# A nanobody against a STAS domain: fitting a greasy surface with acidic edges

A surface that mixes hydrophobic and charged groups makes two demands of a binder: its nonpolar side chains must be covered, and its charges must either find partners or stay in water. This site on a STAS domain protein from Planctomycetota posed that problem. Its helical residues included the hydrophobic L82, I86, W88, A89 and A90 alongside the acidic D85, D93 and E94. Nearby, a loop carrying L51, I52 and D53 led into helical S54.

Target sequence: MVTTTTQGAVAVLAVDAPLNAESSDALRSAVEALPRIGRPQLVIDLSGVPLIDSAGCEALLDVRDSVCDIGGACCLAGVAPLCRDILWAAGLDEGFDVFQGTKEAVASYAR

Starting nanobody (VHH) sequence: DVQLQESGGGSVQAGGSLTLSCTASGLNFRYYIMGWYRQAPGKERELIATIKPDGKPRYKDSVQGRFIITRDNTGDNTKSTVTLQMNRLKPEDTAVYYCNTRNQRTGVPTWGQGTRVTVSS

This is the structural model for those sequences.
């Protein structure tokens, strides 16, 4: 459902399910479980996410806010066309950098 | 089951106006975002305007200032009418226009059958 990997200093959290109340709880738990080393650099990989509901939108904002509150950064990768439209309609697109895939998102943290 | 019925398409000269209408039934509308997509010949369907249950609209840049989306719900929230007032139409606006709803609680979309708009130069 949520898989955590690390690429250098960047944490990549991959969601492989609809982003709903259950998977949102899993996403929040994965963020809380990250090592507290420096300022977090996070990628949320949405390539396995076919749908996002209101709980999912709230979770994305909560995660971004929590990471940014401690000086880190958070971006999105791999957003499918339907999910892109959902995020746009909800106004969340303005609050995230969005990359085509995790490679590009991780590279963004290198400069 | 959600049912969508679109109307108002047709042919118009550039600079003209058309109003599209979509009647949605079978919903509790407090949970649904309504919107309009369009698909020009040879192009992918694109979302151009949405309106939240509270009446707040959002537009893509290509239609901002020319198109107006509005929403009228019945008092029992079982029917909603969504309109798209299209002003200062351009040949580039020629497309099939689709009404869309999305259940905010589930994310699940429903699509209308489409209504054709042709804008001649």
């Amino acid at each position: 459902m949520v898989t955590t990997t690390t690429q250098g200093a960047v944490a990549v959290l991959a969601v492989d399910a609809p982003l709903n109340a259950e998977s949102s709880d899993a996403l929040r738990s994965a963020v809380e479980a990250l090592p507290r080393i420096g300022r977090p650099q996070l990628v949320i990989d949405l390539s396995g996410v076919p749908l996002i509901d209101s709980a999912g939108c709230e979770a994305l904002l909560d995660v971004r806010d929590s990471v940014c509150d401690i000086g880190g950064a958070c971006c999105l990768a791999g957003v499918a066309p339907l999910c892109r439209d959902i995020l746009w309609a909800a106004g969340l697109d303005e609050g995230f950098d969005v990359f085509q895939g995790t490679k590009e998102a991780v590279a963004s943290y290198a400069r | 089951d959600v049912q969508l019925q679109e109307s108002g398409g047709g042919s118009v000269q550039a600079g003209g106006s058309l109003t599209l209408s979509c009647t949605a039934s079978g919903l509790n509308f407090r949970y649904y975002i309504m919107g309009w997509y369009r698909q020009a010949p040879g192009k992918e369907r694109e979302l151009i305007a949405t309106i939240k249950p509270d009446g707040k609209p959002r537009y893509k840049d290509s239609v901002q200032g020319r198109f107006i989306i509005t929403r009228d719900n019945t008092g029992d929230n079982t029917k909603s009418t969504v309109t798209l007032q299209m002003n200062r139409l351009k040949p580039e606006d020629t497309a099939v226009y689709y009404c869309n709803t999305r259940n905010q609680r589930t994310g699940v979309p429903t699509w209308g059958q489409g209504t054709r708009v042709t804008v001649s130069s």

All structures and binding outcomes here were computed, and none was measured. Residues are numbered sequentially along each chain, without an antibody numbering scheme.

In the starting model, the nanobody's framework residues L47 and K60 and its CDR2 residues T50 and R58 surrounded target W88. Framework Y37 hydrogen-bonded to target D85, CDR2 residue K52 lay against target A90, and CDR3 reached the target's L82, I86 and S54. Each round tested a substitution in the current lead, the best design up to that point.

## CDR3 and CDR2 along the hydrophobic patch

Round 1 tested P109L in CDR3, where the proline rested against target L82. The substitution was predicted to destabilize the complex. The variant could not be placed reliably on the target, so no contacts explained the loss. Leucine is chemically suited to a hydrophobic neighbor, but replacing proline also frees the backbone, which this particular version of the loop may not have tolerated.

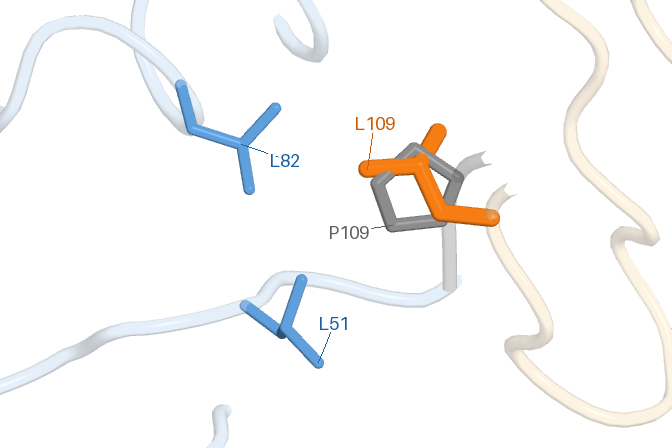
P109L overlaid on the lead's pose near target L51 and L82, with the old side chain in gray, the new one in orange and target residues in blue. These views use one predicted model apiece and draw its polar contacts as dashes; the text goes by what most predictions agree on, which may be fewer bonds.

Round 2 made R58F in CDR2. The arginine lay against target W88, hydrogen-bonded to its backbone and formed salt bridges with D93 and E94. The result was a predicted loss, with no dependable binding geometry. Phenylalanine can stack with tryptophan, but it has neither a charge nor a side-chain hydrogen-bond donor, so it probably replaced only part of what arginine did.

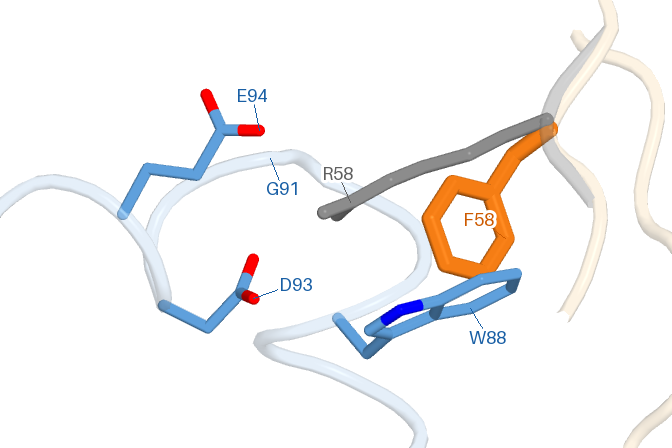
R58F superimposed on the lead's pose, with target W88, G91, D93 and E94.

In round 3, G107A added a methyl group to a CDR3 position that only grazed target L51, I52, D53 and I86. Predicted binding was essentially unchanged, and the lead kept its glycine. The alanine did settle against L51 and D53, which suggested room for a small side chain but little reward for supplying one.

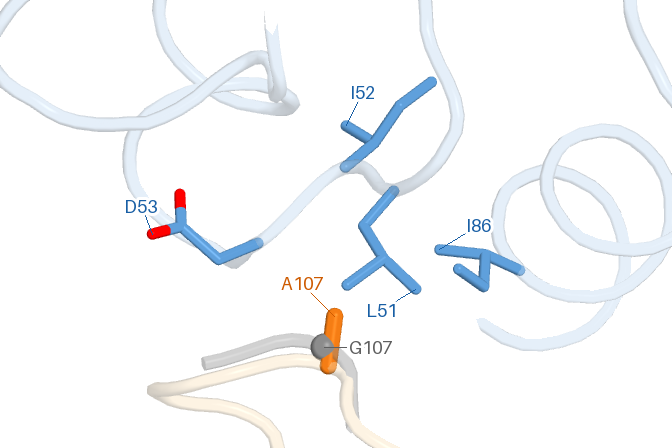
G107A beside target L51, I52, D53 and I86.

Round 4 tried R58L, again replacing the arginine that linked target W88 to D93 and E94. This variant was expected to be a weaker binder, and its placement was uncertain. Leucine could offer a nonpolar surface to the tryptophan, but like phenylalanine it would leave the two carboxylates without their partner.

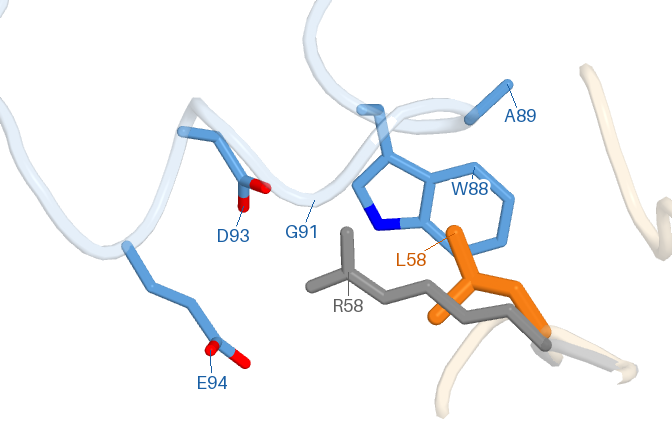
R58L modelled on the lead's pose among target W88, A89, G91, D93 and E94.

## CDR3 near target I52, S54 and I86

Round 5 introduced Q104L at a CDR3 residue whose backbone hydrogen-bonded to the backbone of target S54. A predicted loss followed, and no trustworthy pose emerged. Leucine retains the same main-chain groups, so the original contact did not explain the result. An indirect effect of the branched side chain on loop shape was one possibility.

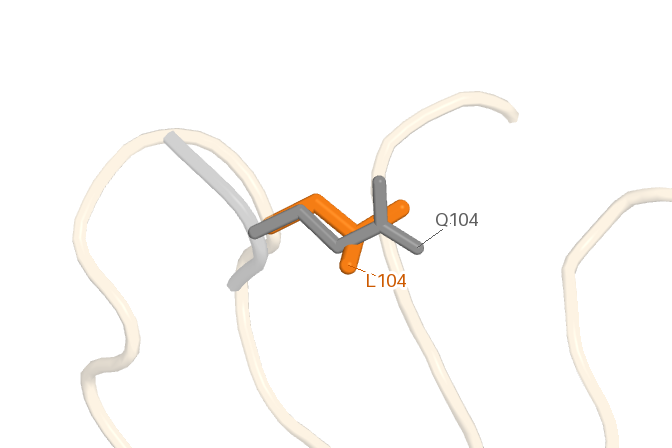
Q104L overlaid on the lead's pose, with no target residue near enough to be drawn.

Round 6 examined R102K in CDR3, where the arginine leaned against target I86. Although it conserved the charge, the substitution was predicted to destabilize the complex, and the model settled on no reliable arrangement. Positive charge alone was evidently insufficient. Lysine lacks the broad, flat end of arginine and may have covered the isoleucine less well.

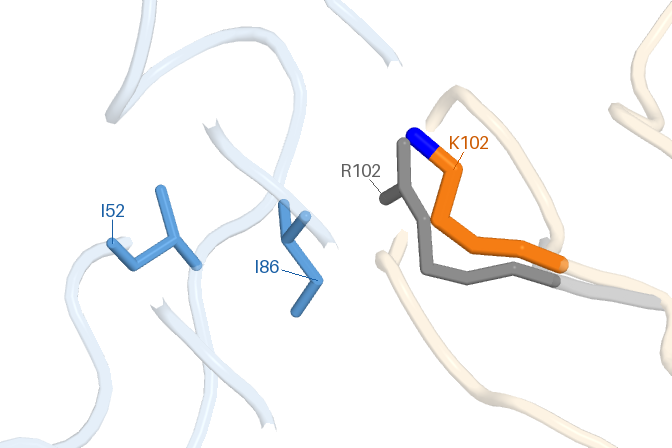
R102K superimposed on the lead's pose near target I52 and I86.

In round 7, G107D placed a carboxylate at the glycine that skimmed target L51, I52, D53 and I86. The variant was expected to bind more weakly and had no well-defined pose. Aspartate is larger than the tolerated alanine, and it would probably have brought a negative charge close to both hydrophobic residues and the acidic D53.

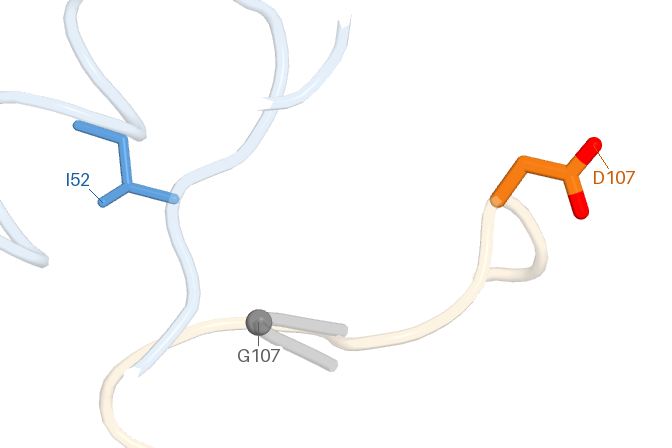
G107D modelled on the lead's pose beside target I52.

## CDR2 around target W88

Round 8 substituted R58P, exchanging the side chain that engaged target W88, D93 and E94 for a compact ring. This was a predicted loss, with the nanobody's position left uncertain. Proline could not reproduce the salt bridges or the hydrogen bond, and its restricted backbone may also have distorted the strand.

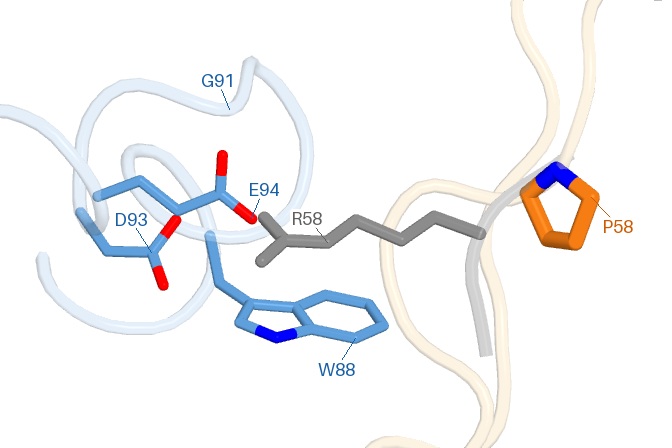
R58P overlaid on the lead's pose, with target W88, G91, D93 and E94.

Round 9 tested T50E in CDR2, where the small threonine fitted against target W88 and A89. The change was predicted to destabilize the complex, and no contacts could be assigned with confidence. Glutamate probably needed more room than the position allowed, and burying its charge against nonpolar residues would carry a further cost.

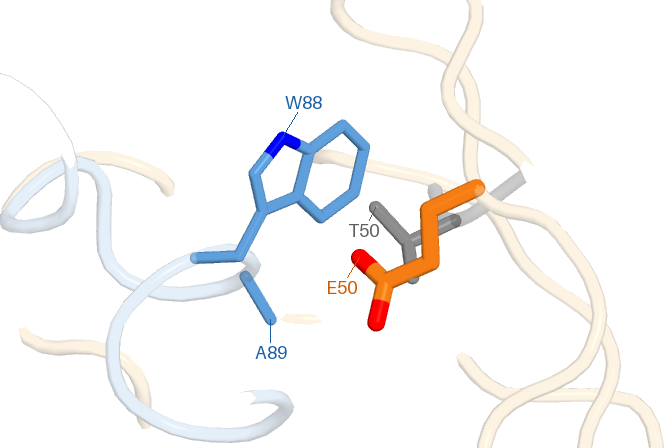
T50E next to target W88 and A89.

## CDR3 from position 102 to 107

Round 10 made R102S, shortening the side chain that touched target I86. The serine variant was expected to be a weaker binder and could not be positioned reliably. Together with the lysine result, this suggested that the position needed a substantial surface to lay against the target, which serine could not provide.

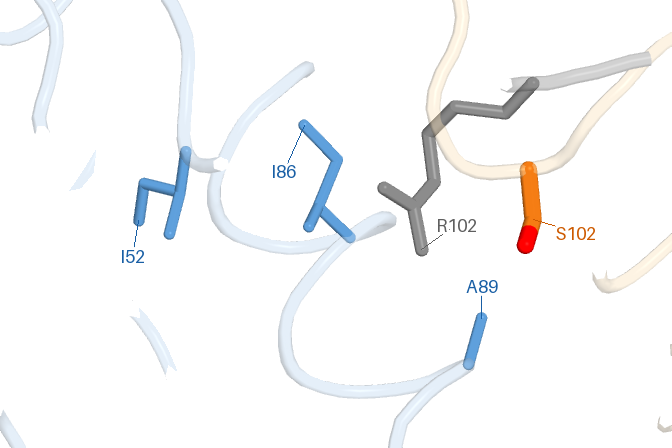
R102S superimposed on the lead's pose near target I52, I86 and A89.

In round 11, G107R put a long, positive side chain at the glycine bordering target L51, I52, D53 and I86. Another predicted loss resulted, without a credible pose. Arginine might in principle have paired with D53, but both charges had now fared poorly here while alanine was tolerated. Limited space was a simple explanation for all three results.

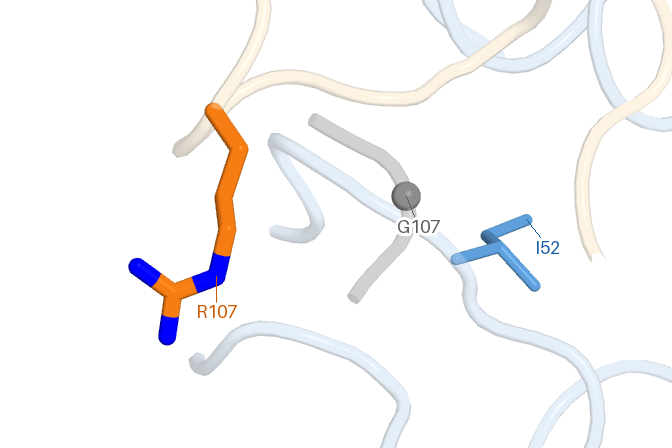
G107R modelled on the lead's pose beside target I52.

Round 12 tried R105Q at a CDR3 residue that made only glancing contact with target D53 and S54. It produced a predicted gain, and the variant became the current lead. The glutamine touched the same residues just as lightly, so the contacts did not account for the improvement. A shorter, neutral side chain may have suited the loop's conformation. Being near an aspartate had apparently not made the arginine useful.

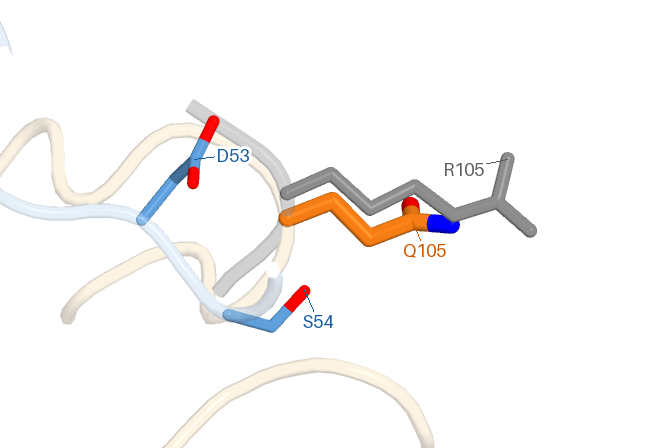
R105Q near target D53 and S54.

## CDR2 at target W88 and A89

Round 13 introduced T50F into the lead, now carrying R105Q, at the threonine seated against target W88 and A89. The predicted loss was large, and no reliable complex was obtained. Phenylalanine matches the nonpolar character of those neighbors but is much bulkier than threonine. Since a charged and a hydrophobic replacement had both fared poorly, size was the likely common cause.

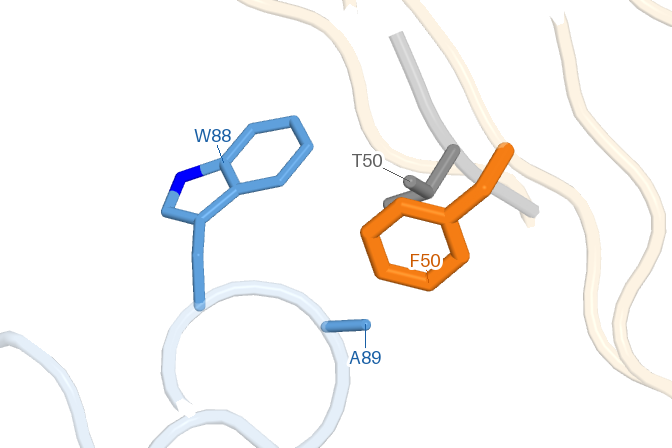
T50F next to target W88 and A89.

Round 14 tested R58M. In this lead the arginine lay against target W88 and E94 while keeping its hydrogen bond to the W88 backbone and its salt bridges to D93 and E94. The variant was expected to be a much weaker binder, and its pose was unresolved. Methionine mimics the long, flexible stem of arginine without its charged head. Every replacement tried here lacked that head, pointing to the polar interactions as the probable requirement.

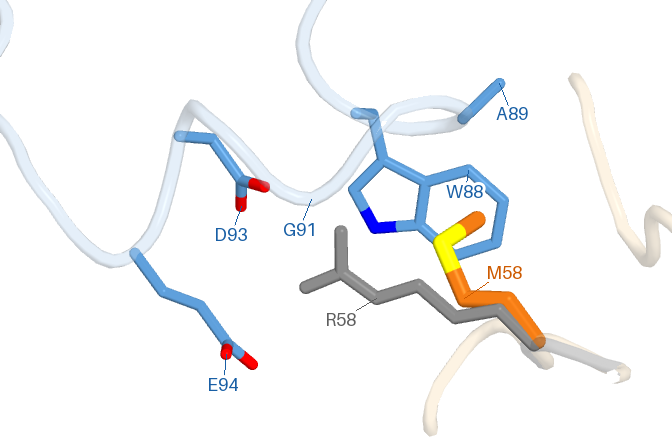
R58M overlaid on the lead's pose among target W88, A89, G91, D93 and E94.

## CDR3 and CDR1 along target L82 to A89

In round 15, Q104M altered the residue joined backbone to backbone with target S54. Predicted stability stayed about level, so the substitution was not carried forward. Methionine preserved that bond, and its backbone made a further hydrogen bond to S54. Elsewhere, nanobody I33 met target A89 and nanobody K52 hydrogen-bonded to the backbone of A90, without a net benefit. Position 104 seemed to work mainly through its main chain. Unbranched methionine may have suited the loop better than leucine, although the two were tested in different leads.

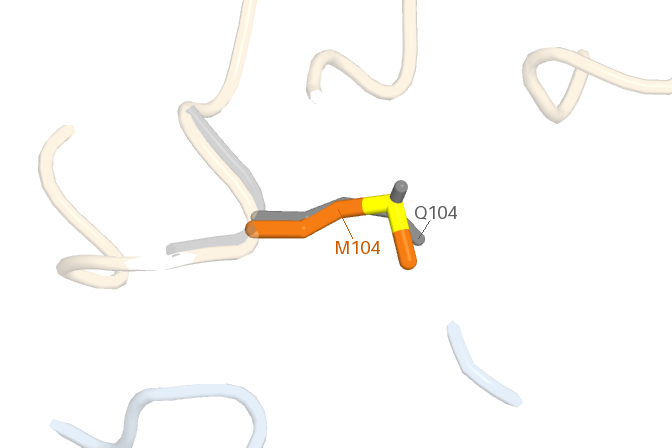
Q104M, with no target residue close enough to be shown.

Round 16 made R102Y, placing an aromatic ring where arginine rested on target I86. This brought a large predicted gain, and the R102Y/R105Q variant became the current lead. Tyrosine kept the contact with I86 and added a hydrogen bond to the backbone of target I52, while I33 in CDR1 came against target A89. A rigid ring tipped with a hydroxyl could plausibly cover the hydrophobic side chain and reach the neighboring loop at once. Lysine and serine, tested in the starting design, had lacked that combination of breadth and reach.

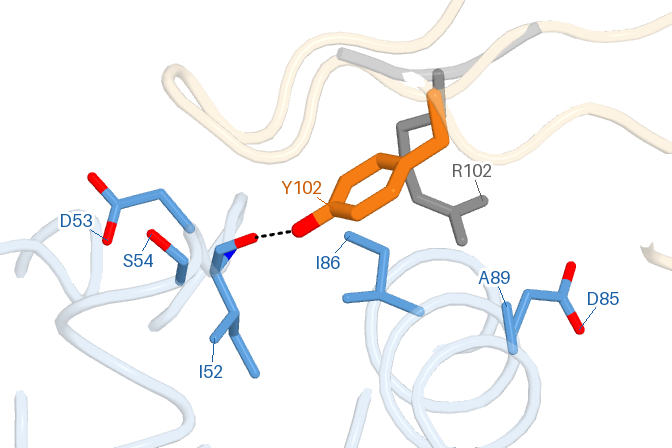
R102Y with target I52, D53, S54, D85, I86 and A89.

Round 17 returned to P109L, this time in the R102Y/R105Q lead, where the proline still touched target L82. The substitution was now predicted to stabilize the complex and was kept. Leucine lay against target I86, the residue also contacted by nanobody Y102. The same substitution had been a predicted loss in round 1, so its effect depended on the rest of CDR3. The intervening changes may have positioned the loop so that leucine could join a hydrophobic cluster, but neither was tested alone with P109L.

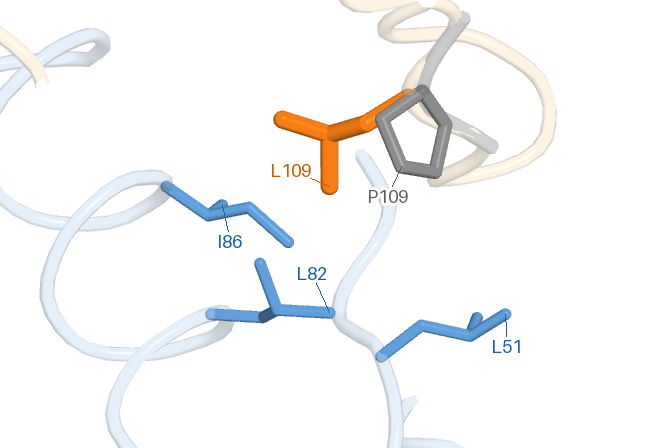
P109L near target L51, L82 and I86.

Round 18 tested I33P in CDR1, where the isoleucine now rested against target A89. The substitution was predicted to destabilize the complex severely, and the variant had no dependable pose. Proline probably sacrificed that nonpolar contact, and by removing a backbone NH it may also have disturbed the local structure.

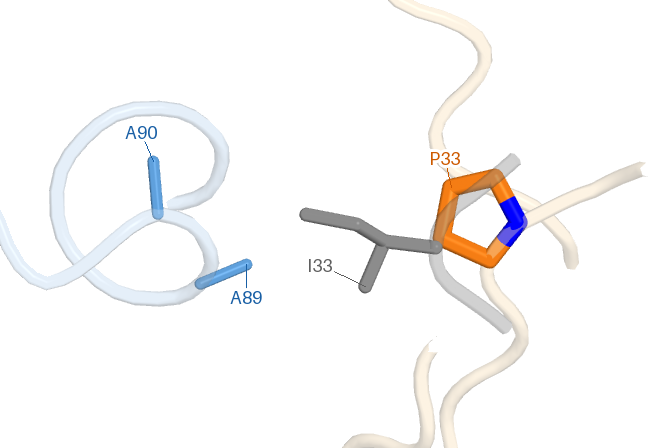
I33P beside target A89 and A90.

## What the target asks of a binder

The best design was R102Y/R105Q/P109L, with a confidently modelled interface and a large predicted gain over the start.

Final nanobody sequence: DVQLQESGGGSVQAGGSLTLSCTASGLNFRYYIMGWYRQAPGKERELIATIKPDGKPRYKDSVQGRFIITRDNTGDNTKSTVTLQMNRLKPEDTAVYYCNTYNQQTGVLTWGQGTRVTVSS

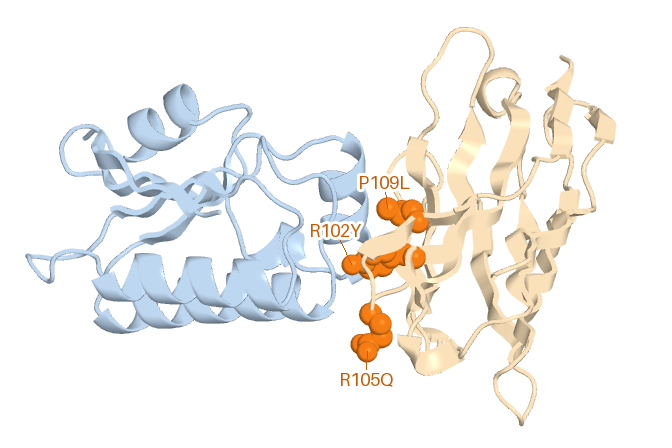
The final complex, with the target in pale blue, the nanobody in pale orange and side chains that differ from the start as orange spheres.

The predictions favored two anchoring regions. Around target W88, they favored arginine at nanobody position 58, which could touch the tryptophan, bond to its backbone and pair with D93 and E94. Beside it they favored the small threonine at position 50, with isoleucine at 33 covering target A89. Nanobody Y37, L47, K52 and K60 completed this face along target D85, W88 and A90, though none was varied.

Around target I86, the predictions favored tyrosine at position 102, combining a broad ring with a hydrogen bond to the I52 backbone. Leucine at 109 helped only once Y102 and Q105 were present, and in the final model framework W111 covered target L82. Along the adjoining loop, the preferences were a backbone at 104 able to bond to target S54, glutamine over arginine at 105, and glycine or alanine at 107.

The predictions disfavored nonpolar replacements at 58, larger side chains at 50, large or charged ones at 107, lysine or serine at 102 and proline at 33. Leucine at 104 was also disfavored in the starting design. Added hydrophobic bulk was expected to help only where there seemed to be room for it and no salt bridge had to be given up.